User: The target is an EthD domain-containing protein from Leotiomycetes, possibly just one domain of it, and the design is an 85-residue minibinder.

Target: MPFNQALIKSKPGLTKEQFSDLWYAHAAIVTPMFLHGGVQYYAQIHGPLTNTSSPSTLDLSSWAGAAEKPPSKPSEKPDPQWLMDYYKEVVMADEKRFLDRESEEWFKRVEPGTVEGERRVIIEGGKSLIEIPENVMKVWREYEGRGQGEK

Starting design: MSEAKKKAIELLNKLLEELEELVEELKLNKEMREVAEKELEKASEEGKELIKNAENASEEELEEIAREQVRYAFHEIIMEYIFPF

Backbone model:
Amino acid sequence: MPFNQALIKSKPGLTKEQFSDLWYAHAAIVTPMFLHGGVQYYAQIHGPLTNTSSPSTLDLSSWAGAAEKPPSKPSEKPDPQWLMDYYKEVVMADEKRFLDRESEEWFKRVEPGTVEGERRVIIEGGKSLIEIPENVMKVWREYEGRGQGEK
Amino acid sequence: MSEAKKKAIELLNKLLEELEELVEELKLNKEMREVAEKELEKASEEGKELIKNAENASEEELEEIAREQVRYAFHEIIMEYIFPF
Repeated sequence: MPFNQALIKSKPGLTKEQFSDLWYAHAAIVTPMFLHGGVQYYAQIHGPLTNTSSPSTLDLSSWAGAAEKPPSKPSEKPDPQWLMDYYKEVVMADEKRFLDRESEEWFKRVEPGTVEGERRVIIEGGKSLIEIPENVMKVWREYEGRGQGEK
Repeated sequence: MSEAKKKAIELLNKLLEELEELVEELKLNKEMREVAEKELEKASEEGKELIKNAENASEEELEEIAREQVRYAFHEIIMEYIFPF
């Protein structure tokens, strides 16, 4: 089954290596959130990117990377407030280091299975394949701890 | 409609506006903004219906319905459609 894929653009002024390093480091921030949500697989596809779709009309030359994960099951419970706060205050803040949100189109969903490149698998079998630094986990636990009274 | 239900609907509207502001900060393209707007509208309509139809609900229970609807919308827009990367 092909996975959902989305394209992202690098902040102007970064080399490809700088973008890849910052984006890969960012995976440590996202991974606890994905694992909390039961995500079974997540990968970053680093450039250069190639289009493997049957209609190969999509021009990938301006895109710096692609993320992929399978569709999730419908949520049985709403996401907790502290998770929404973590996304806004931690995830989005870190993204400013490497994403071009001033571009007219910095993020784009594409047909599943469209993009190939240097695939770096972050989560497989519902487990992290990367080491998450203690300072990152400490921040995650601080947000998660806010939910101790939530039922 | 009771005072408690009116207050819960006001809370729902306020929280959806806050979620909308977060989504606006993402600066999505037009197609994706339209998807997010539909999910926000769906949450508003479904949340109002649940609140209006609740029987014997306390003010606290009605407000929790509002908060849960916003959190479901967050999940559909942020965690599933955009999905962090």

How does the binder sit?

Reply: All structures and outcomes here are model predictions, untested by experiment. The binder's third helix runs along the target's Ser72 to Asp79 loop and the helix bearing Met84 and Tyr87. Its tail, Phe83 to Phe85, reaches strand residues including the target's Ala6, Ile8 and Phe107. From the first helix, Leu22 and Leu26 meet the target's Met92.

User: What does F74N+F83I do to the binder?

Reply: Phe74 lies against the target's Asp79, Met84 and Tyr87, and Phe83 against Ala6, Ala67, Lys69 and Arg109. Predicted binding is reduced. Asn74 keeps only Met84, while Ile83 trades the alanines for Asn4. Lost aromatic packing may be responsible, but the two substitutions cannot be separated.

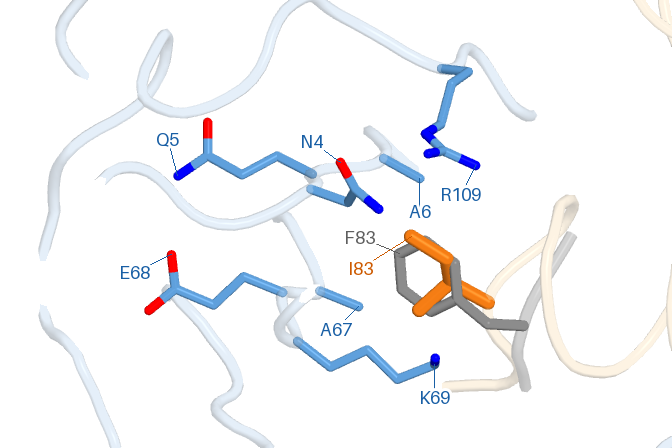
F83I near the target's Ala6, Ala67, Lys69 and Arg109, with the old side chain gray, the new one orange and target residues blue. Dashes in these pictures mark polar contacts in a single prediction; the text goes by what most predictions agree on, which may be fewer bonds.

User: What about Y81R+P84E?

Reply: Tyr81 hydrogen-bonds through its backbone to the target's Arg109, and Pro84 nestles among Val30, Met33, Phe34 and Tyr87. This design is a poorer predicted binder. Glu84 leaves that hydrophobic patch, and Arg81 brings positive charge near Arg109. Either could contribute, and the starting design remains the best design so far.

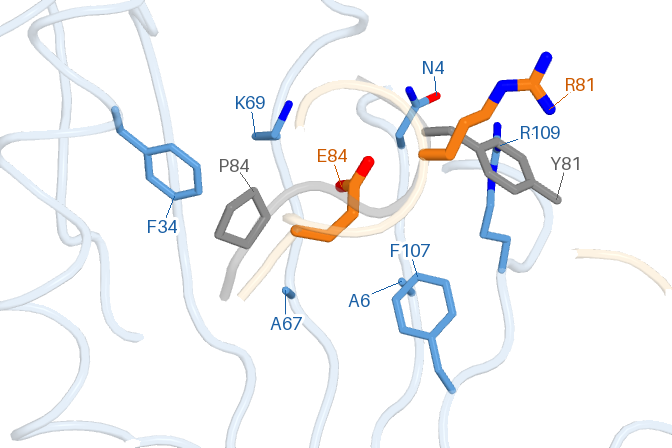
Y81R+P84E with the target's Phe34, Lys69 and Arg109.

User: And F83W alone?

Reply: Phe83 spans the target's Ala6, Ala67, Lys69 and Arg109. Predicted binding is essentially unchanged. Trp83 adds Asn4, Gln5 and Glu68 but gives up Arg109, so a larger ring seems to fit without helping. It is not kept.

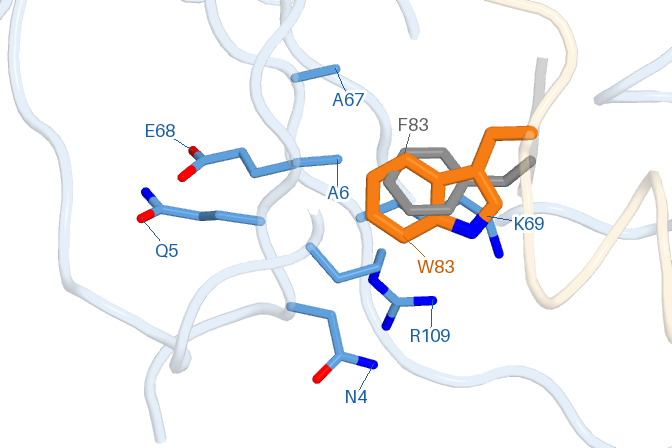
F83W beside the target's Asn4, Gln5, Ala6 and Lys69.

User: How does E80M+F85V fare?

Reply: Glu80 forms a salt bridge with the target's Lys69 and a hydrogen bond with Ser72. Phe85 touches Ile8, Glu95, Leu99, Trp106 and Phe107, its backbone bonding to the target's His26. Computed binding goes up, making this the best design so far. Met80 lies along Ser72, Lys73 and Pro74. Val85 touches Ile8, Ala67 and Phe107, and its backbone now bonds to Trp23 and Tyr42. A smaller final residue may seat the tail better, though Met80 could equally explain the gain.

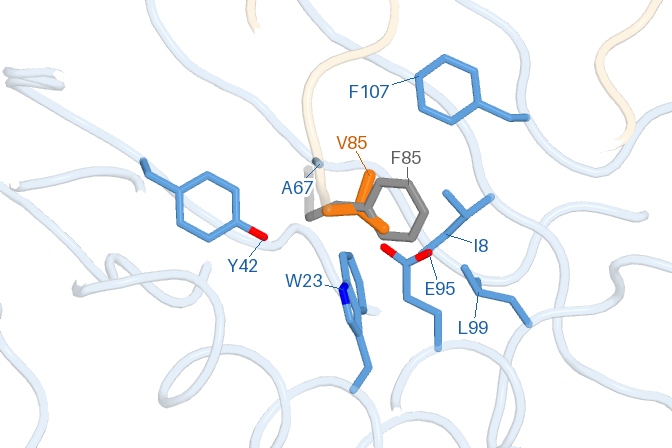
F85V among the target's Ile8, Trp23, Tyr42, Ala67 and Phe107.

User: Building on that, what about L22A+V85I?

Reply: Leu22 rests against the target's Tyr87, Lys88 and Met92, and Val85 against Ile8, Ala67 and Phe107. The result is a large predicted loss. Ala22 reaches only Lys88, while Ile85 keeps the backbone bonds but swaps Phe107 for Phe98 and Leu99. Uncovering Tyr87 and Met92 is a plausible cause, although neither substitution is isolated.

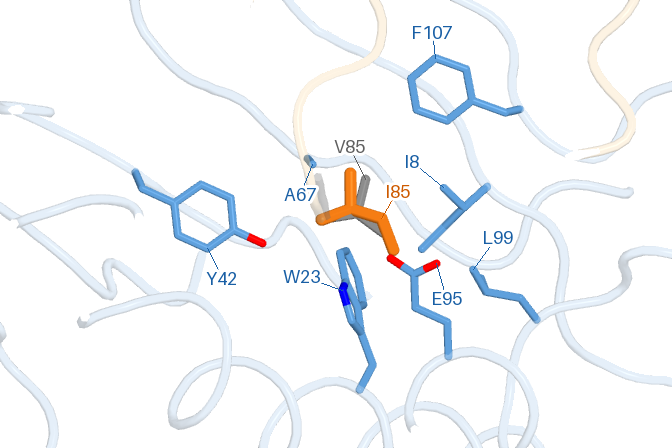
V85I with the target's Ile8, Ala67, Leu99 and Phe107.

User: What happens with Y81K?

Reply: In the best design so far, Tyr81 leans on the target's Arg109 as well as bonding to it through the backbone. Predicted binding is improved, and Lys81 is carried forward. It retains just the backbone bond, while the binder's Phe83 regains contact with Arg109. These contacts do not clearly explain the gain, but positive charge here appears acceptable.

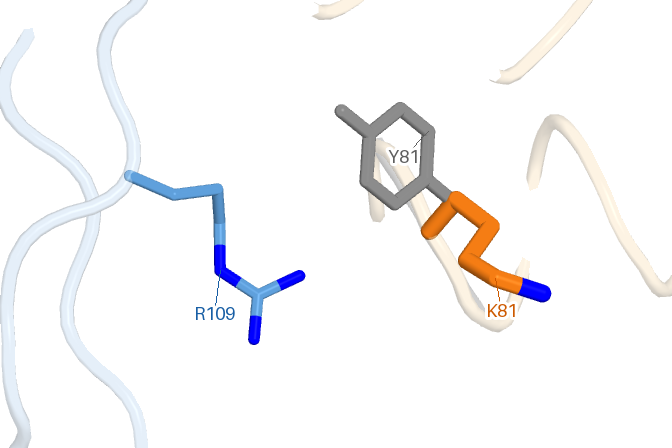
Y81K next to the target's Arg109.

User: And L22M+R71G?

Reply: Leu22 covers the target's Tyr87, Lys88 and Met92. Arg71 stretches across Pro78 to Gln81 and Met84, hydrogen-bonding to the Asp79 backbone. This is a better predicted binder and becomes the best design so far. Met22 keeps leucine's partners, Gly71 bonds backbone to backbone with Asp79, and the binder's Val70 and Met79 pick up the target's Met84 and Phe34, respectively. Removing a side chain may let the helix settle closer, though Met22 may also contribute.

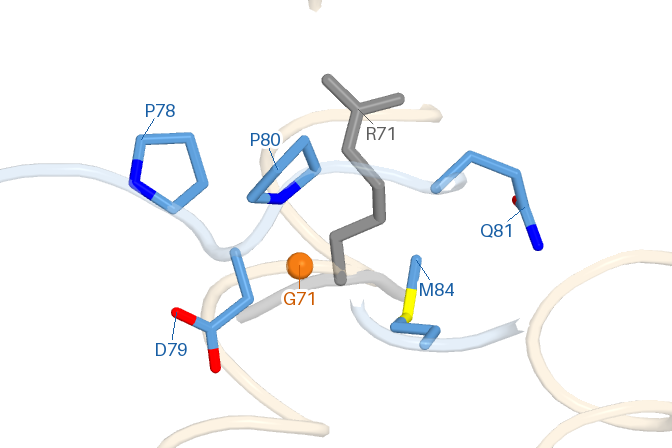
R71G beside the target's Pro78, Asp79 and Met84.

User: What does I82Y do?

Reply: Ile82 contacts the target's Phe107. Computed binding holds about level. Tyr82 keeps Phe107 and adds Trp106, but the binder's Asn29 and Arg33 lose their polar links to Glu104, with Asn29 turning to Glu105. These changes may offset each other, and Ile82 stays.

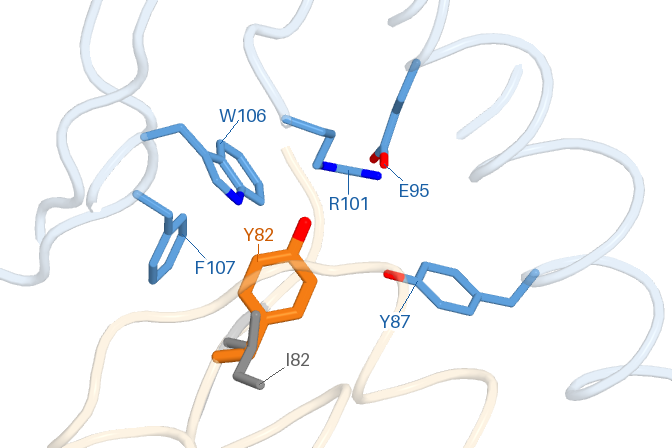
I82Y near the target's Trp106 and Phe107.

User: How about L26N?

Reply: Leu26 presses on the target's Met92, and its backbone bonds to Trp106. Computed binding goes down. Asn26 preserves that bond and adds hydrogen bonds to Tyr87 and Arg101, but loses Met92. The polar contacts apparently do not repay the lost hydrophobic one.

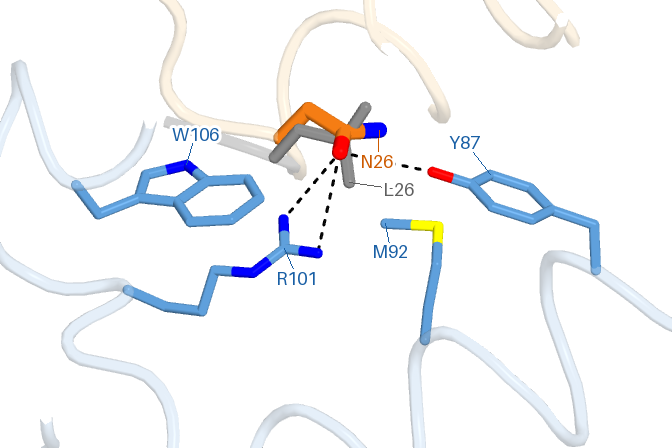
L26N among the target's Tyr87, Met92, Arg101 and Trp106.

User: And L26A?

Reply: This replaces the same leucine over the target's Met92. Predicted binding is sharply reduced. Ala26 retains only the backbone bond to Trp106, even as the binder's Glu25 gains Met92 and a salt bridge to Lys96. Alanine probably fares worse than asparagine because it neither fills the space nor offers side-chain hydrogen bonds. Leu26 stays.

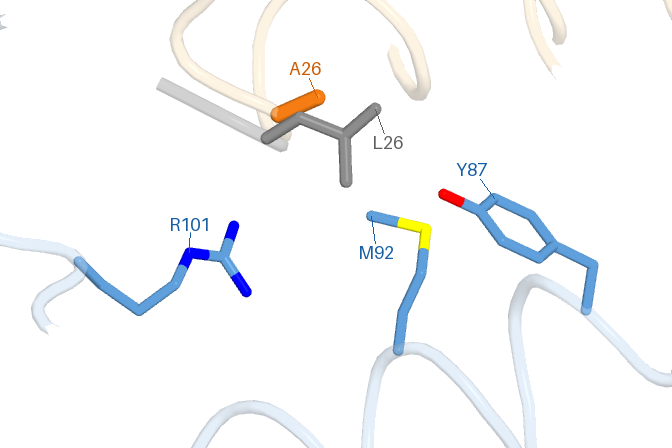
L26A with the target's Tyr87, Met92 and Arg101.

User: What about F83P?

Reply: Phe83 now touches the target's Gln5, Ala6, Ala67, Lys69 and Arg109. There is no clear predicted gain or loss, so it is not adopted. Pro83 contacts only Lys69, and the binder's Lys81 loses its bond to Arg109. The ring therefore seems dispensable, which hints that Phe74 mattered more in F74N+F83I.

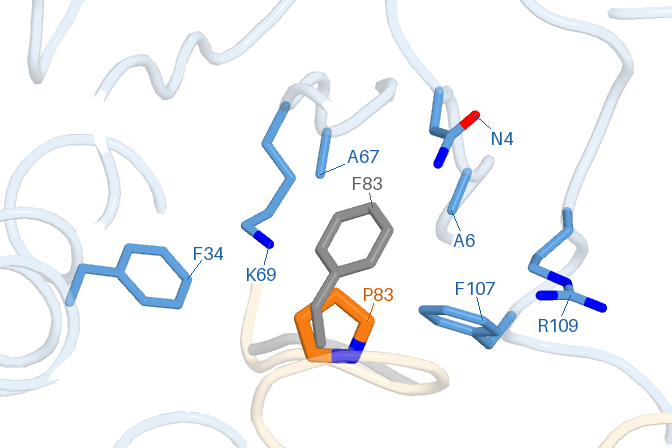
F83P near the target's Ala6, Ala67, Lys69 and Arg109.

User: How does L26K+M80L compare?

Reply: Leu26 meets the target's Met92, while Met80 follows Ser72 to Pro74 and bonds through its backbone to Arg109. Predicted binding is about unchanged, and neither is kept. Lys26 lies against Tyr87, Met92 and Trp106, hydrogen-bonds to Tyr87 and forms a salt bridge with Glu95. Leu80 keeps only the backbone bond. Lysine's long hydrocarbon stem may stand in for leucine, though the substitutions could mask each other.

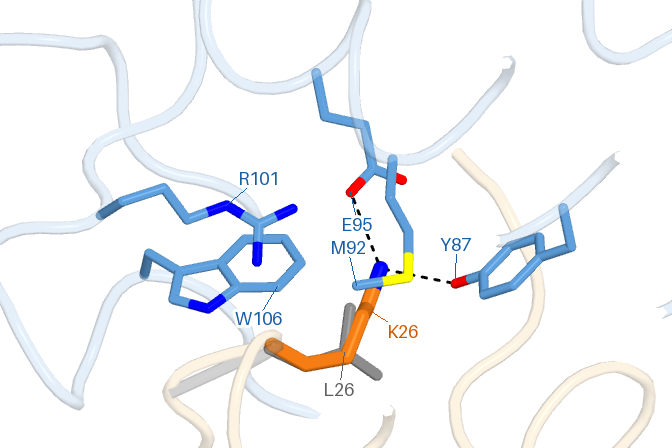
L26K among the target's Tyr87, Met92, Glu95 and Trp106.

User: What comes of E25Y+G71Q?

Reply: Glu25 only grazes the target's Lys88, Met92 and Arg101, and Gly71 has its backbone bond with Asp79. Computed binding goes down steeply. Tyr25 contacts Met92 and Lys96, hydrogen-bonding to the latter. Gln71 touches Pro78, Asp79 and Met84, but the backbone bond disappears, as do the contacts that Val70 and Met79 gained alongside glycine. That suggests bulk at 71 holds the helix away, without excluding an effect of Tyr25.

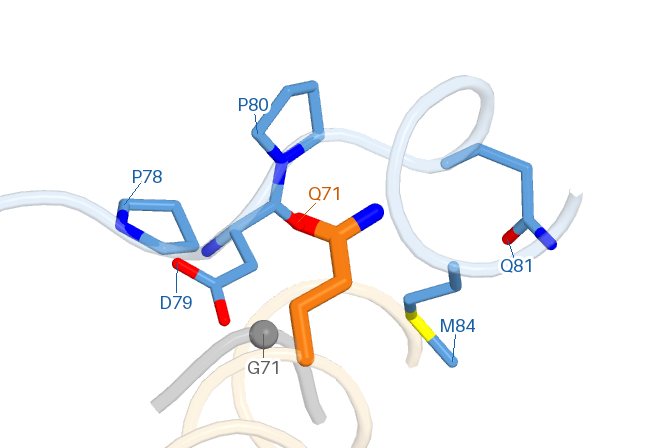
G71Q beside the target's Pro78, Asp79 and Met84.

User: And M22Q+H75Y?

Reply: Met22 covers the target's Tyr87, Lys88 and Met92. His75 touches Ser75 and hydrogen-bonds to Asp79. This design is a much poorer predicted binder. The binder shifts position: Gln22 meets only Met84, and Tyr75 bonds to His36 amid Gly37, Pro74, Pro78 and Leu83. The binder's Leu26 and Lys27 lose their backbone bonds to Trp106. Polarity at 22, bulk at 75 or both may dislodge it.

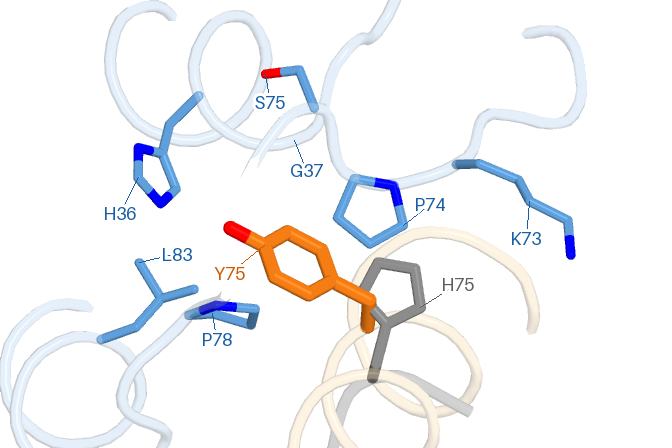
H75Y with the target's His36, Pro74, Pro78 and Leu83.

User: What does E68R+I82V change?

Reply: Glu68 touches the target's Pro78, and Ile82 touches Phe107. Computed binding stays much the same. Arg68 and Val82 keep those partners, suggesting that neither the charge at 68 nor the exact size at 82 is critical. Neither is carried forward.

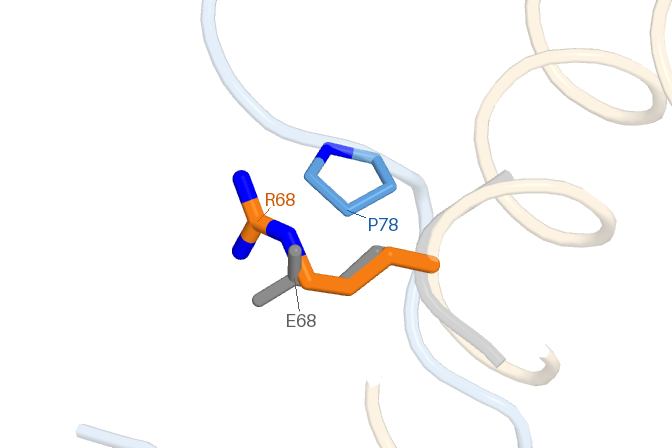
E68R next to the target's Pro78.

User: And I82L?

Reply: Again the isoleucine against the target's Phe107 is replaced. Predicted binding is effectively unchanged. Leu82 holds the same contact, so this spot seems to accept varied hydrophobic shapes. Ile82 remains.

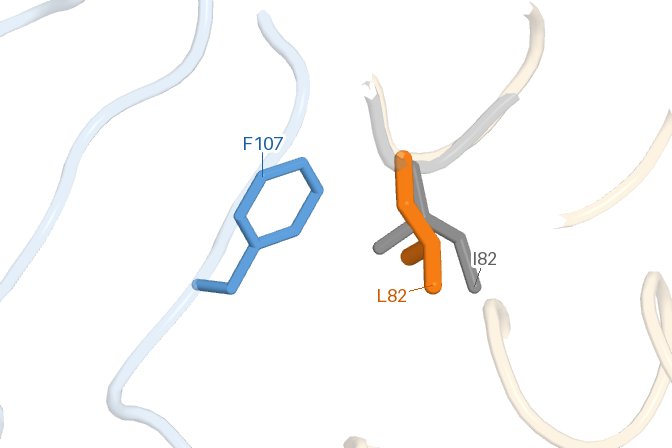
I82L beside the target's Phe107.

User: What about V70I?

Reply: Val70 rests on the target's Met84. The design is neither a better nor a poorer predicted binder. Ile70 also meets Met84, its extra carbon apparently finding nothing new, so Val70 stays.

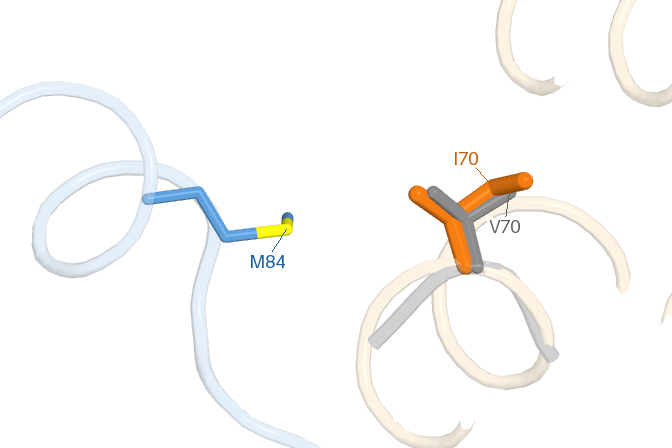
V70I against the target's Met84.

User: Which design is best overall, and what does this target want?

Reply: The best combines L22M+R71G+E80M+Y81K+F85V. It is a far better predicted binder than the start, with a confidently modelled interface.

Final design: MSEAKKKAIELLNKLLEELEEMVEELKLNKEMREVAEKELEKASEEGKELIKNAENASEEELEEIAREQVGYAFHEIIMMKIFPV

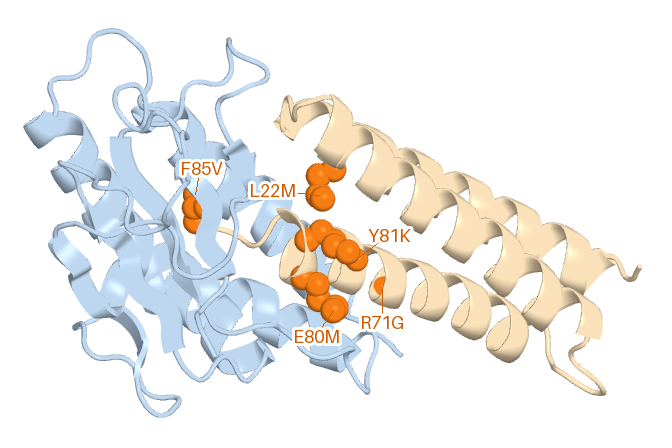
The final complex, with the target pale blue, the binder pale orange and side chains that differ from the start as orange spheres.

The predictions favor long, largely hydrophobic side chains at binder positions 22 and 26, covering the target's Tyr87 and Met92. The clearest evidence is at 26, where alanine and asparagine each reduce predicted binding.

Along the third helix, they favor Gly71 close to the target's Asp79, Phe74 over Met84 and Tyr87, His75 bonding to Asp79, and Met80 by the loop. In the tail, they favor Pro84 against Met33 and Phe34, and a compact Val85 whose backbone bonds to Trp23 and Tyr42. These preferences all rest on paired substitutions, so they are less certain. Lysine at 81 outperforms tyrosine on its own, while 68, 70, 82 and 83 appear tolerant.

The predictions argue against short side chains at 22 and 26 and, more tentatively, glutamine at 22, added bulk at 71 or 75, asparagine at 74 and charge at 84.